Redesigning a helical minibinder against a bacterial DUF3892 protein

We start with a 94-residue helical minibinder, modelled with its second and fourth helices against a bacterial DUF3892 domain-containing protein. Every structure we discuss, and every gain, loss or tie in binding, is a computational estimate rather than a measurement.

The target: MTEIEITGIRKDNGNHENPFEAISHYRWVQHGTDNGGISPRLKVVGWLDDGVKAYVERVRPRAYCYVNTSRNGTRFLQTEADATEQNNLLKLPEV

The starting design: DPFEELREAAEKFRKELDKARKGSIDPEDLYFFFLLFMDDAEEALEDSDGGVSPDFLEAVFTLAKEAASILEKNAPPDQKRYIRRKIERFERFQ

A model of the two together, with the target as the first chain:
Amino acid sequence: MTEIEITGIRKDNGNHENPFEAISHYRWVQHGTDNGGISPRLKVVGWLDDGVKAYVERVRPRAYCYVNTSRNGTRFLQTEADATEQNNLLKLPEV
Amino acid sequence: DPFEELREAAEKFRKELDKARKGSIDPEDLYFFFLLFMDDAEEALEDSDGGVSPDFLEAVFTLAKEAASILEKNAPPDQKRYIRRKIERFERFQ
Repeated sequence: MTEIEITGIRKDNGNHENPFEAISHYRWVQHGTDNGGISPRLKVVGWLDDGVKAYVERVRPRAYCYVNTSRNGTRFLQTEADATEQNNLLKLPEV
Repeated sequence: DPFEELREAAEKFRKELDKARKGSIDPEDLYFFFLLFMDDAEEALEDSDGGVSPDFLEAVFTLAKEAASILEKNAPPDQKRYIRRKIERFERFQ
């Protein structure tokens, strides 16, 4: 199954009710290949819609992401609530 | 230049397809390269405002169909649907 690790975030300078909406880009890597990059939020969301699995692994075990939607209809990645808070996307290095 | 953007995307993807044919990368990994290629190609074609030559467009489409054929051989049912949807969207530029 295609998996990528989310390793960093880039924030915009806007005011956001939901802090996950402040993330404009995700840094990611596809382990086992030389593929990786920093991509706009909606492109990464689209990859998950197309069957790509994304996870955060600041600590073991990894926490998988799902696509969530804000009250304003904004789509973003969030790690599953059953994961440790340490694997929260908001805890990743800013890039 | 949309022609150059599309050419670059196709060349990058062709390298990964060649690796997959030789068994140098896992077919599962090719799927994500395919998604990146199809998204990049679609953006380039939208930006071209119809300026891509029919022959070049056909060559890019042939590459996409070739990759889809390889990927579908062992793809799970959901992935086969996603591959087909990408091809169908691309066909709309023809």

On the binder's second helix, Phe32 lies against the target's Thr2, Ile4, Trp28, Gln30, Trp47 and Val52, with Leu36 also on Trp47. Binder Glu28 holds the target's amino terminus, and binder Glu43 pairs with target Lys43. Around target Asp50, the binder gathers Tyr31, Leu35 and, from its fourth helix, Tyr82, Arg85 and Lys86. Substitutions are always in the binder, and each mutant is compared with the parent sequence, the best design up to that point.

1. We evaluate glutamate 43 to arginine, tyrosine 82 to histidine and lysine 86 to tyrosine, and predict a far looser binder than the parent sequence. The mutant cannot be placed reliably on the target. Glu43 and Lys86 form salt bridges to target Lys43 and Asp50, so reversing one charge and removing the other may be costly, although Tyr82's contact with Asp50 and Gly51 is also at stake.

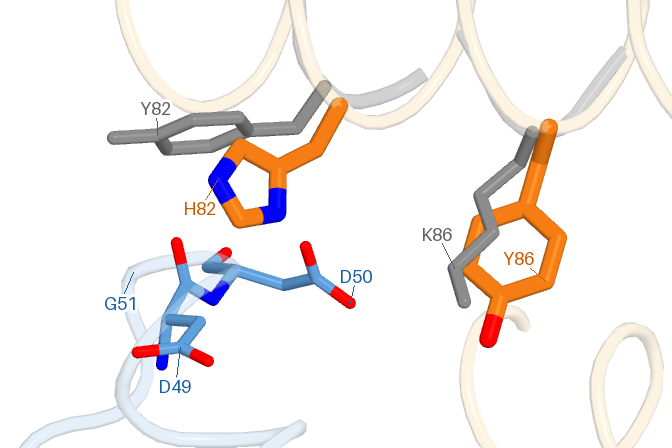
Tyrosine 82 to histidine and lysine 86 to tyrosine, laid onto the parent's pose near target Asp49, Asp50 and Gly51, with old side chains gray, new ones orange and target residues blue. The close-ups each come from a single predicted structure, whose polar contacts are dashed; the text goes by what most predictions agree on, which may be fewer bonds.

2. Lysine 19 to leucine, aspartate 29 to glycine and tyrosine 82 to glutamate make for a much worse predicted binder. Again no dependable pose emerges. Lys19 has no lasting target contact, but glycine cannot supply Asp29's side-chain hydrogen bond to target Gln30, and Glu82 would bring negative charge toward target Asp50. Either could contribute.

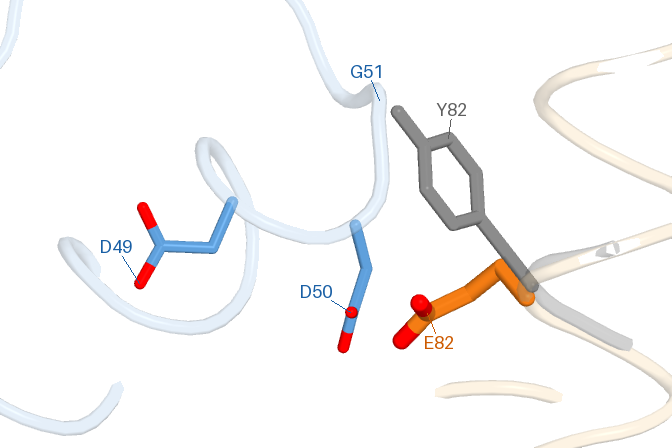
Tyrosine 82 to glutamate, laid onto the parent's pose beside target Asp49, Asp50 and Gly51.

3. Tyrosine 31 to threonine, leucine 35 to methionine and leucine 36 to phenylalanine appear, in the model, to impair binding severely. The mutant's placement is uncertain. Threonine is probably too short for Tyr31's hydrogen bond to the target's Asp50 backbone, and the leucines resting on Asp50 and Trp47 change shape at the same time.

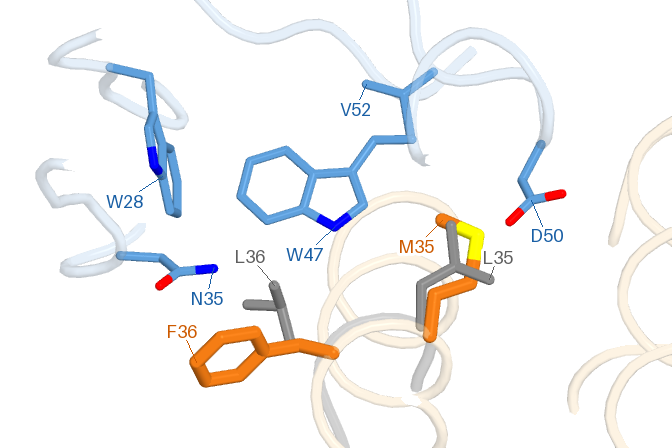
Leucine 35 to methionine and leucine 36 to phenylalanine, laid onto the parent's pose near target Trp28, Trp47 and Asp50.

4. Introducing phenylalanine 33 to asparagine should leave predicted binding about the same. The ring rests on target Asn35, which the smaller amide only grazes. This loop contact seems to contribute little.

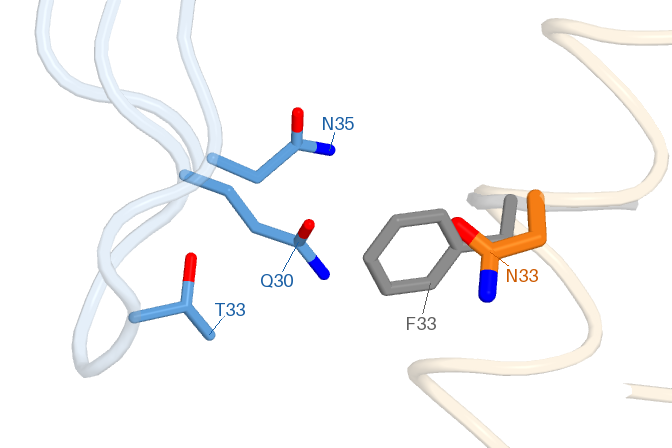
Phenylalanine 33 to asparagine, with target Gln30, Thr33 and Asn35.

5. With glutamate 28 to histidine, computed engagement with the target likely remains steady. Histidine keeps the contact and hydrogen bonds with target Met1 and Thr2, while binder Asp40 picks up a salt bridge to target Lys43. Negative charge appears dispensable at position 28.

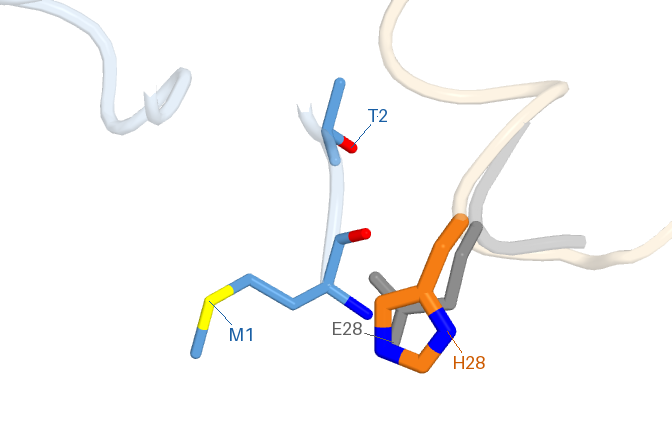
Glutamate 28 to histidine, with target Met1 and Thr2.

6. In the leucine 36 to tyrosine mutant, the modelled bond with the target is weaker than in the parent sequence. Tyrosine reaches target Trp28 as well as Trp47, and the Asp40 bridge appears again, but binder Tyr82 loses touch with target Gly51. A rigid ring may be too bulky here, despite its added contact.

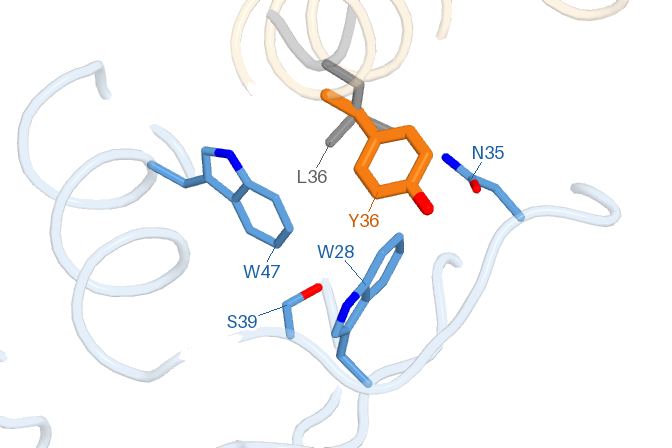
Leucine 36 to tyrosine, with target Trp28, Asn35, Ser39 and Trp47.

7. Now we evaluate leucine 35 to glycine, leucine 36 to methionine and glutamate 43 to aspartate, and the predicted binder is far looser. No trustworthy pose is found. Glycine removes the side chain lying on target Asp50 and tends to destabilize helices, so it is a suspect, though the contacts toward target Trp47 and Lys43 are altered too.

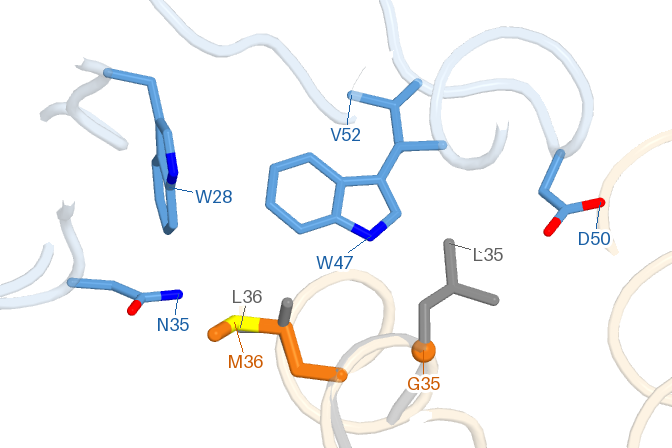
Leucine 35 to glycine and leucine 36 to methionine, laid onto the parent's pose near target Trp28, Trp47 and Asp50.

8. Phenylalanine 32 to leucine and tyrosine 82 to alanine make for a far better predicted binder. Leu32 keeps target Trp28, Gln30 and Trp47 while giving up Thr2, Ile4 and Val52, and Ala82 keeps Asp50 but not Gly51. Binder Tyr31 now takes over Thr2 and Val52, and binder Asp29 gains a backbone hydrogen bond to Gln30, although Leu35 and Lys86 lose their hold on Asp50. Smaller side chains may let the helices seat more comfortably, but we cannot divide the credit between them. This mutant becomes the parent sequence.

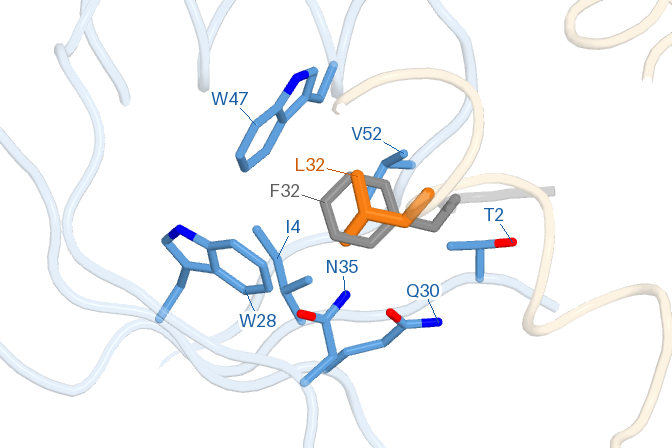
Phenylalanine 32 to leucine, with target Thr2, Ile4, Trp28, Gln30, Trp47 and Val52.

9. Leucine 36 to phenylalanine appears to impair computed binding badly. Leucine now sits against both target Trp28 and Trp47, whereas the mutant has no reliable placement. Together with the tyrosine result, this suggests that the site accommodates aromatic rings poorly.

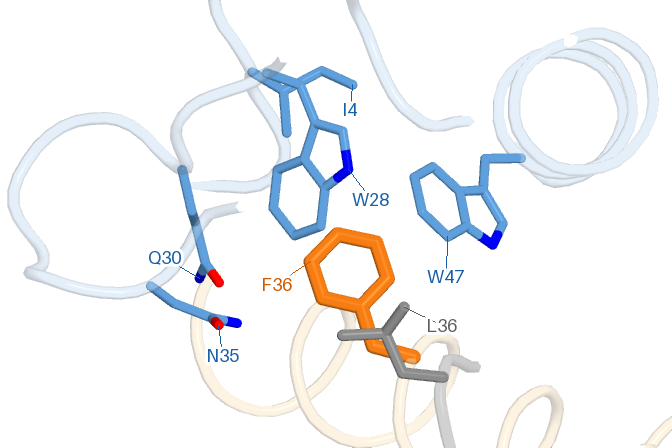
Leucine 36 to phenylalanine, with target Trp28, Asn35 and Trp47.

10. Introducing leucine 32 to asparagine should make predicted binding much weaker. Leucine covers target Trp28, Gln30 and Trp47, and without it the model finds no convincing pose. The sizes are similar, so the likely problem is burying a polar amide against a largely hydrophobic surface.

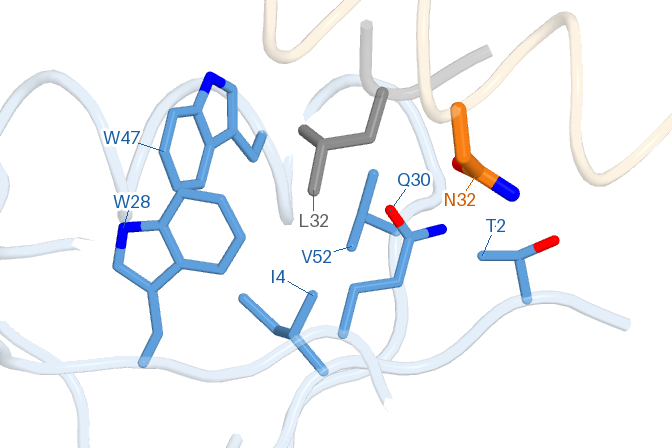
Leucine 32 to asparagine, with target Trp28, Gln30 and Trp47.

11. With glutamate 28 to leucine, phenylalanine 33 to tyrosine and lysine 86 to methionine, modelled engagement likely fades sharply. The pose shifts. Leu28 keeps the backbone hydrogen bond to target Thr2 but loses the bond to Met1, Tyr33 stays on target Asn35, and Met86 gives up an already faint contact with Asp50. Binder Asp29 and Tyr31 leave target Thr33 and Val52, and the Arg85 bridge to Asp50 breaks. These scattered losses point to no single substitution.

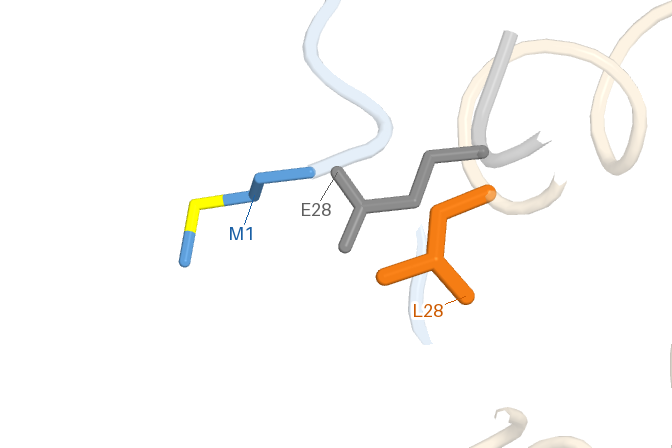
Glutamate 28 to leucine, with target Met1.

12. In the mutant with phenylalanine 33 to asparagine and aspartate 78 to glutamate, the predicted bond is about as strong as in the parent sequence. Asn33 trades the ring's contact for a hydrogen bond to target Asn35, the longer Glu78 settles against target Gly51, and binder Glu28 rests on Met1 again. These peripheral contacts bring no clear benefit, so the parent stays.

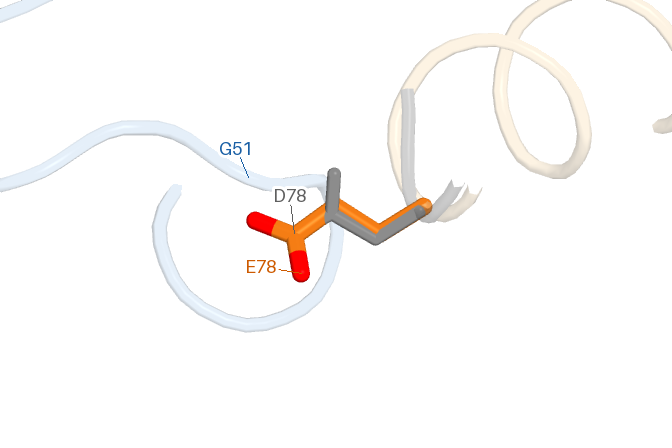
Aspartate 78 to glutamate, with target Gly51.

13. Next we evaluate leucine 36 to glutamine, and predict a tighter binder than the parent sequence. Glutamine preserves the contacts with target Trp28 and Trp47 and adds a hydrogen bond to Asn35. Binder Tyr31 and Leu35 also close onto target Asp50, and binder Phe33 onto Thr33. A slim, flexible side chain with a polar tip seems to suit this boundary between aromatic rings and a polar loop. We carry Gln36 forward.

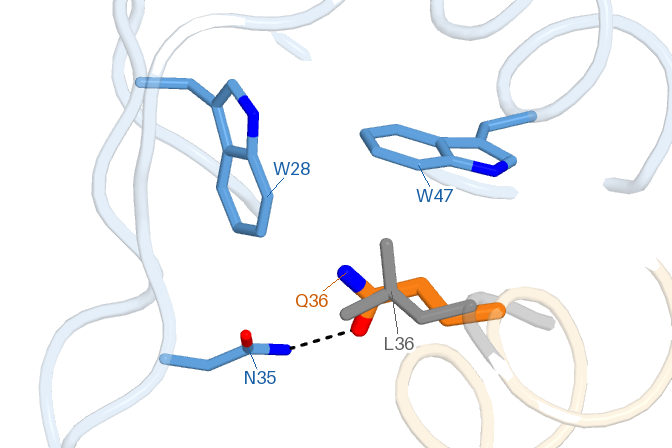
Leucine 36 to glutamine, with target Trp28, Asn35 and Trp47.

14. Glutamate 28 to proline, glutamate 43 to aspartate and lysine 86 to arginine make for a better predicted binder. Proline loses the hydrogen bond to target Met1, but still lies against it and keeps the backbone bond to Thr2. Asp43 forms a salt bridge with target Lys43, which glutamate only brushes in the parent, and Arg86 maintains the bridge to Asp50. Binder Asp39 gains contact with Lys43 and a hydrogen bond to Trp47, and binder Gln79 bonds to Thr2, while Phe33 leaves Thr33. Proline may also steady the start of the helix, but no substitution is isolated. All three enter the parent sequence.

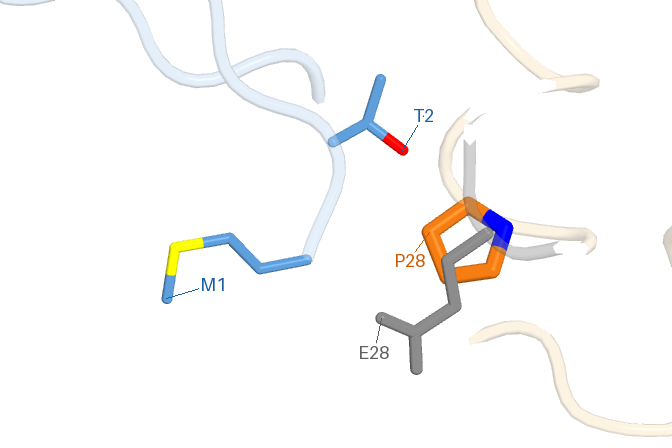
Glutamate 28 to proline, with target Met1 and Thr2.

15. Leucine 32 to phenylalanine, glutamine 36 to methionine and arginine 86 to tyrosine appear to impair modelled binding greatly. Phe32 recovers its broad footprint, but binder Tyr31 loses target Thr2 and binder Asp29 loses Thr33. Met36 retains only Trp28, dropping Trp47 and the Asn35 hydrogen bond, and Tyr86 cannot form the salt bridge to Asp50. The larger ring's extra contacts evidently do not compensate.

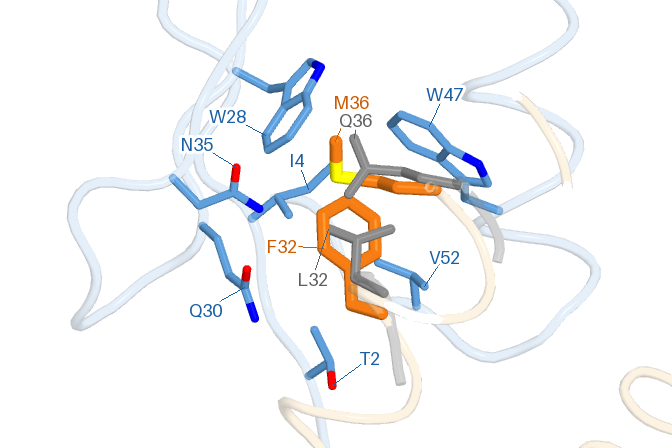
Leucine 32 to phenylalanine and glutamine 36 to methionine, with target Trp28, Asn35 and Trp47.

16. Introducing leucine 35 to tyrosine, glutamine 36 to asparagine and arginine 86 to lysine should make computed binding far weaker. The binder adopts a different pose. Tyr35 leaves target Trp47 and Asp50 and merely skims Thr2 and Gln30, Asn36 moves from the tryptophans to Thr2, Asp50 and Val52, and Lys86 has no stable partner. Added bulk at 35 or shorter reach at 36 may disrupt the original fit.

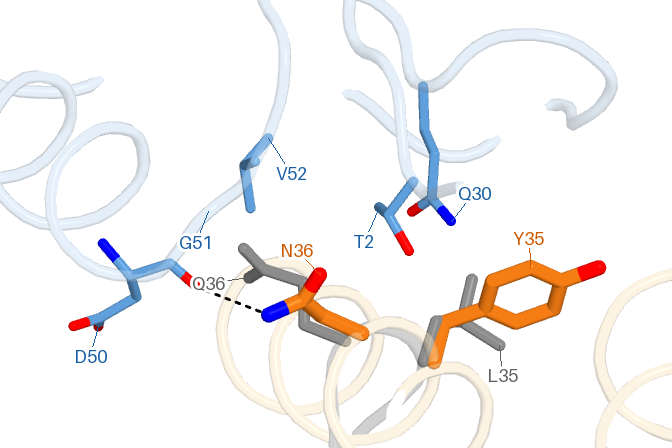
Leucine 35 to tyrosine and glutamine 36 to asparagine, with the parent laid onto the new pose near target Thr2, Gln30, Asp50 and Val52.

17. With leucine 32 to methionine, leucine 35 to phenylalanine and glutamine 36 to glutamate, predicted engagement likely fades steeply. The model cannot settle on a pose. All three original side chains touch target Trp47, and glutamate would put a charge beside the tryptophans while losing glutamine's hydrogen-bond donor. The individual effects remain unresolved.

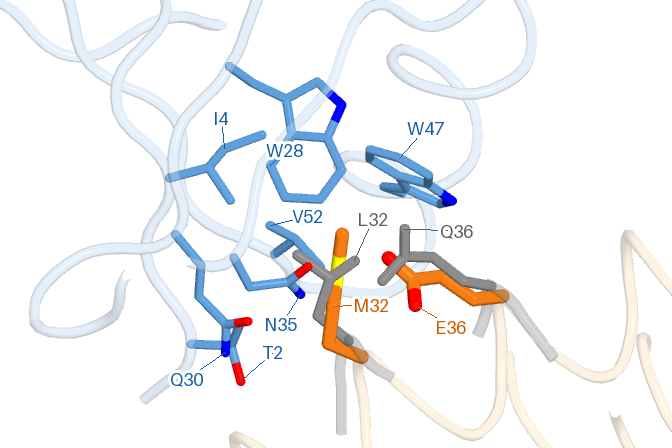
Leucine 32 to methionine and glutamine 36 to glutamate, with target Trp28, Gln30, Asn35 and Trp47.

The best design overall is mutant 14, carrying Pro28, Leu32, Gln36, Asp43, Ala82 and Arg86. Its interface is modelled with confidence, and it is predicted to bind far better than the starting design.

Its sequence: DPFEELREAAEKFRKELDKARKGSIDPPDLYLFFLQFMDDAEDALEDSDGGVSPDFLEAVFTLAKEAASILEKNAPPDQKRAIRRRIERFERFQ

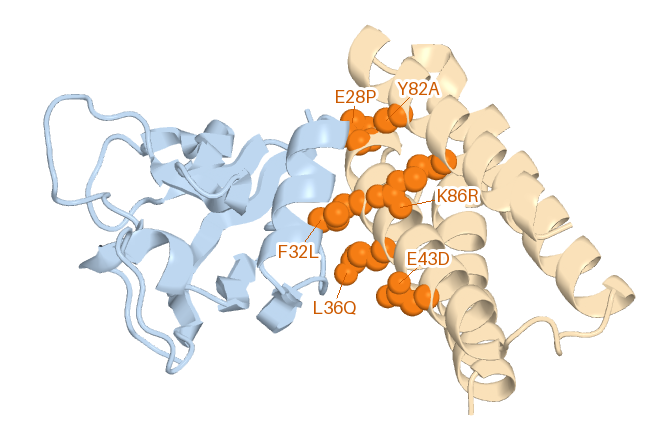
The final complex, with the target pale blue, the binder pale orange and side chains that differ from the start as orange spheres.

So what does this target want? At its Trp28 and Trp47, the predictions favor a close fit without excess bulk: a hydrophobic leucine at binder position 32, and glutamine at 36, which also reaches target Asn35. Leucine at 32 arrives together with a small alanine at 82, so they are best kept as a pair. Binder Tyr31 and Leu35 extend this core toward target Asp50, though neither is tested alone.

Around the core, the predictions favor complementary charge, with binder Arg85 and Arg86 at target Asp50, and binder Asp39 and Asp43 near target Lys43. Binder positions 28 and 29 make backbone hydrogen bonds to target Thr2 and Gln30, and both 28 and 33 tolerate some side-chain variety. The clearest things to avoid are an aromatic ring at 36 and a polar amide at 32. Replacing Leu35 or removing the positive charge at 86 also looks risky, although that evidence comes only from combined substitutions.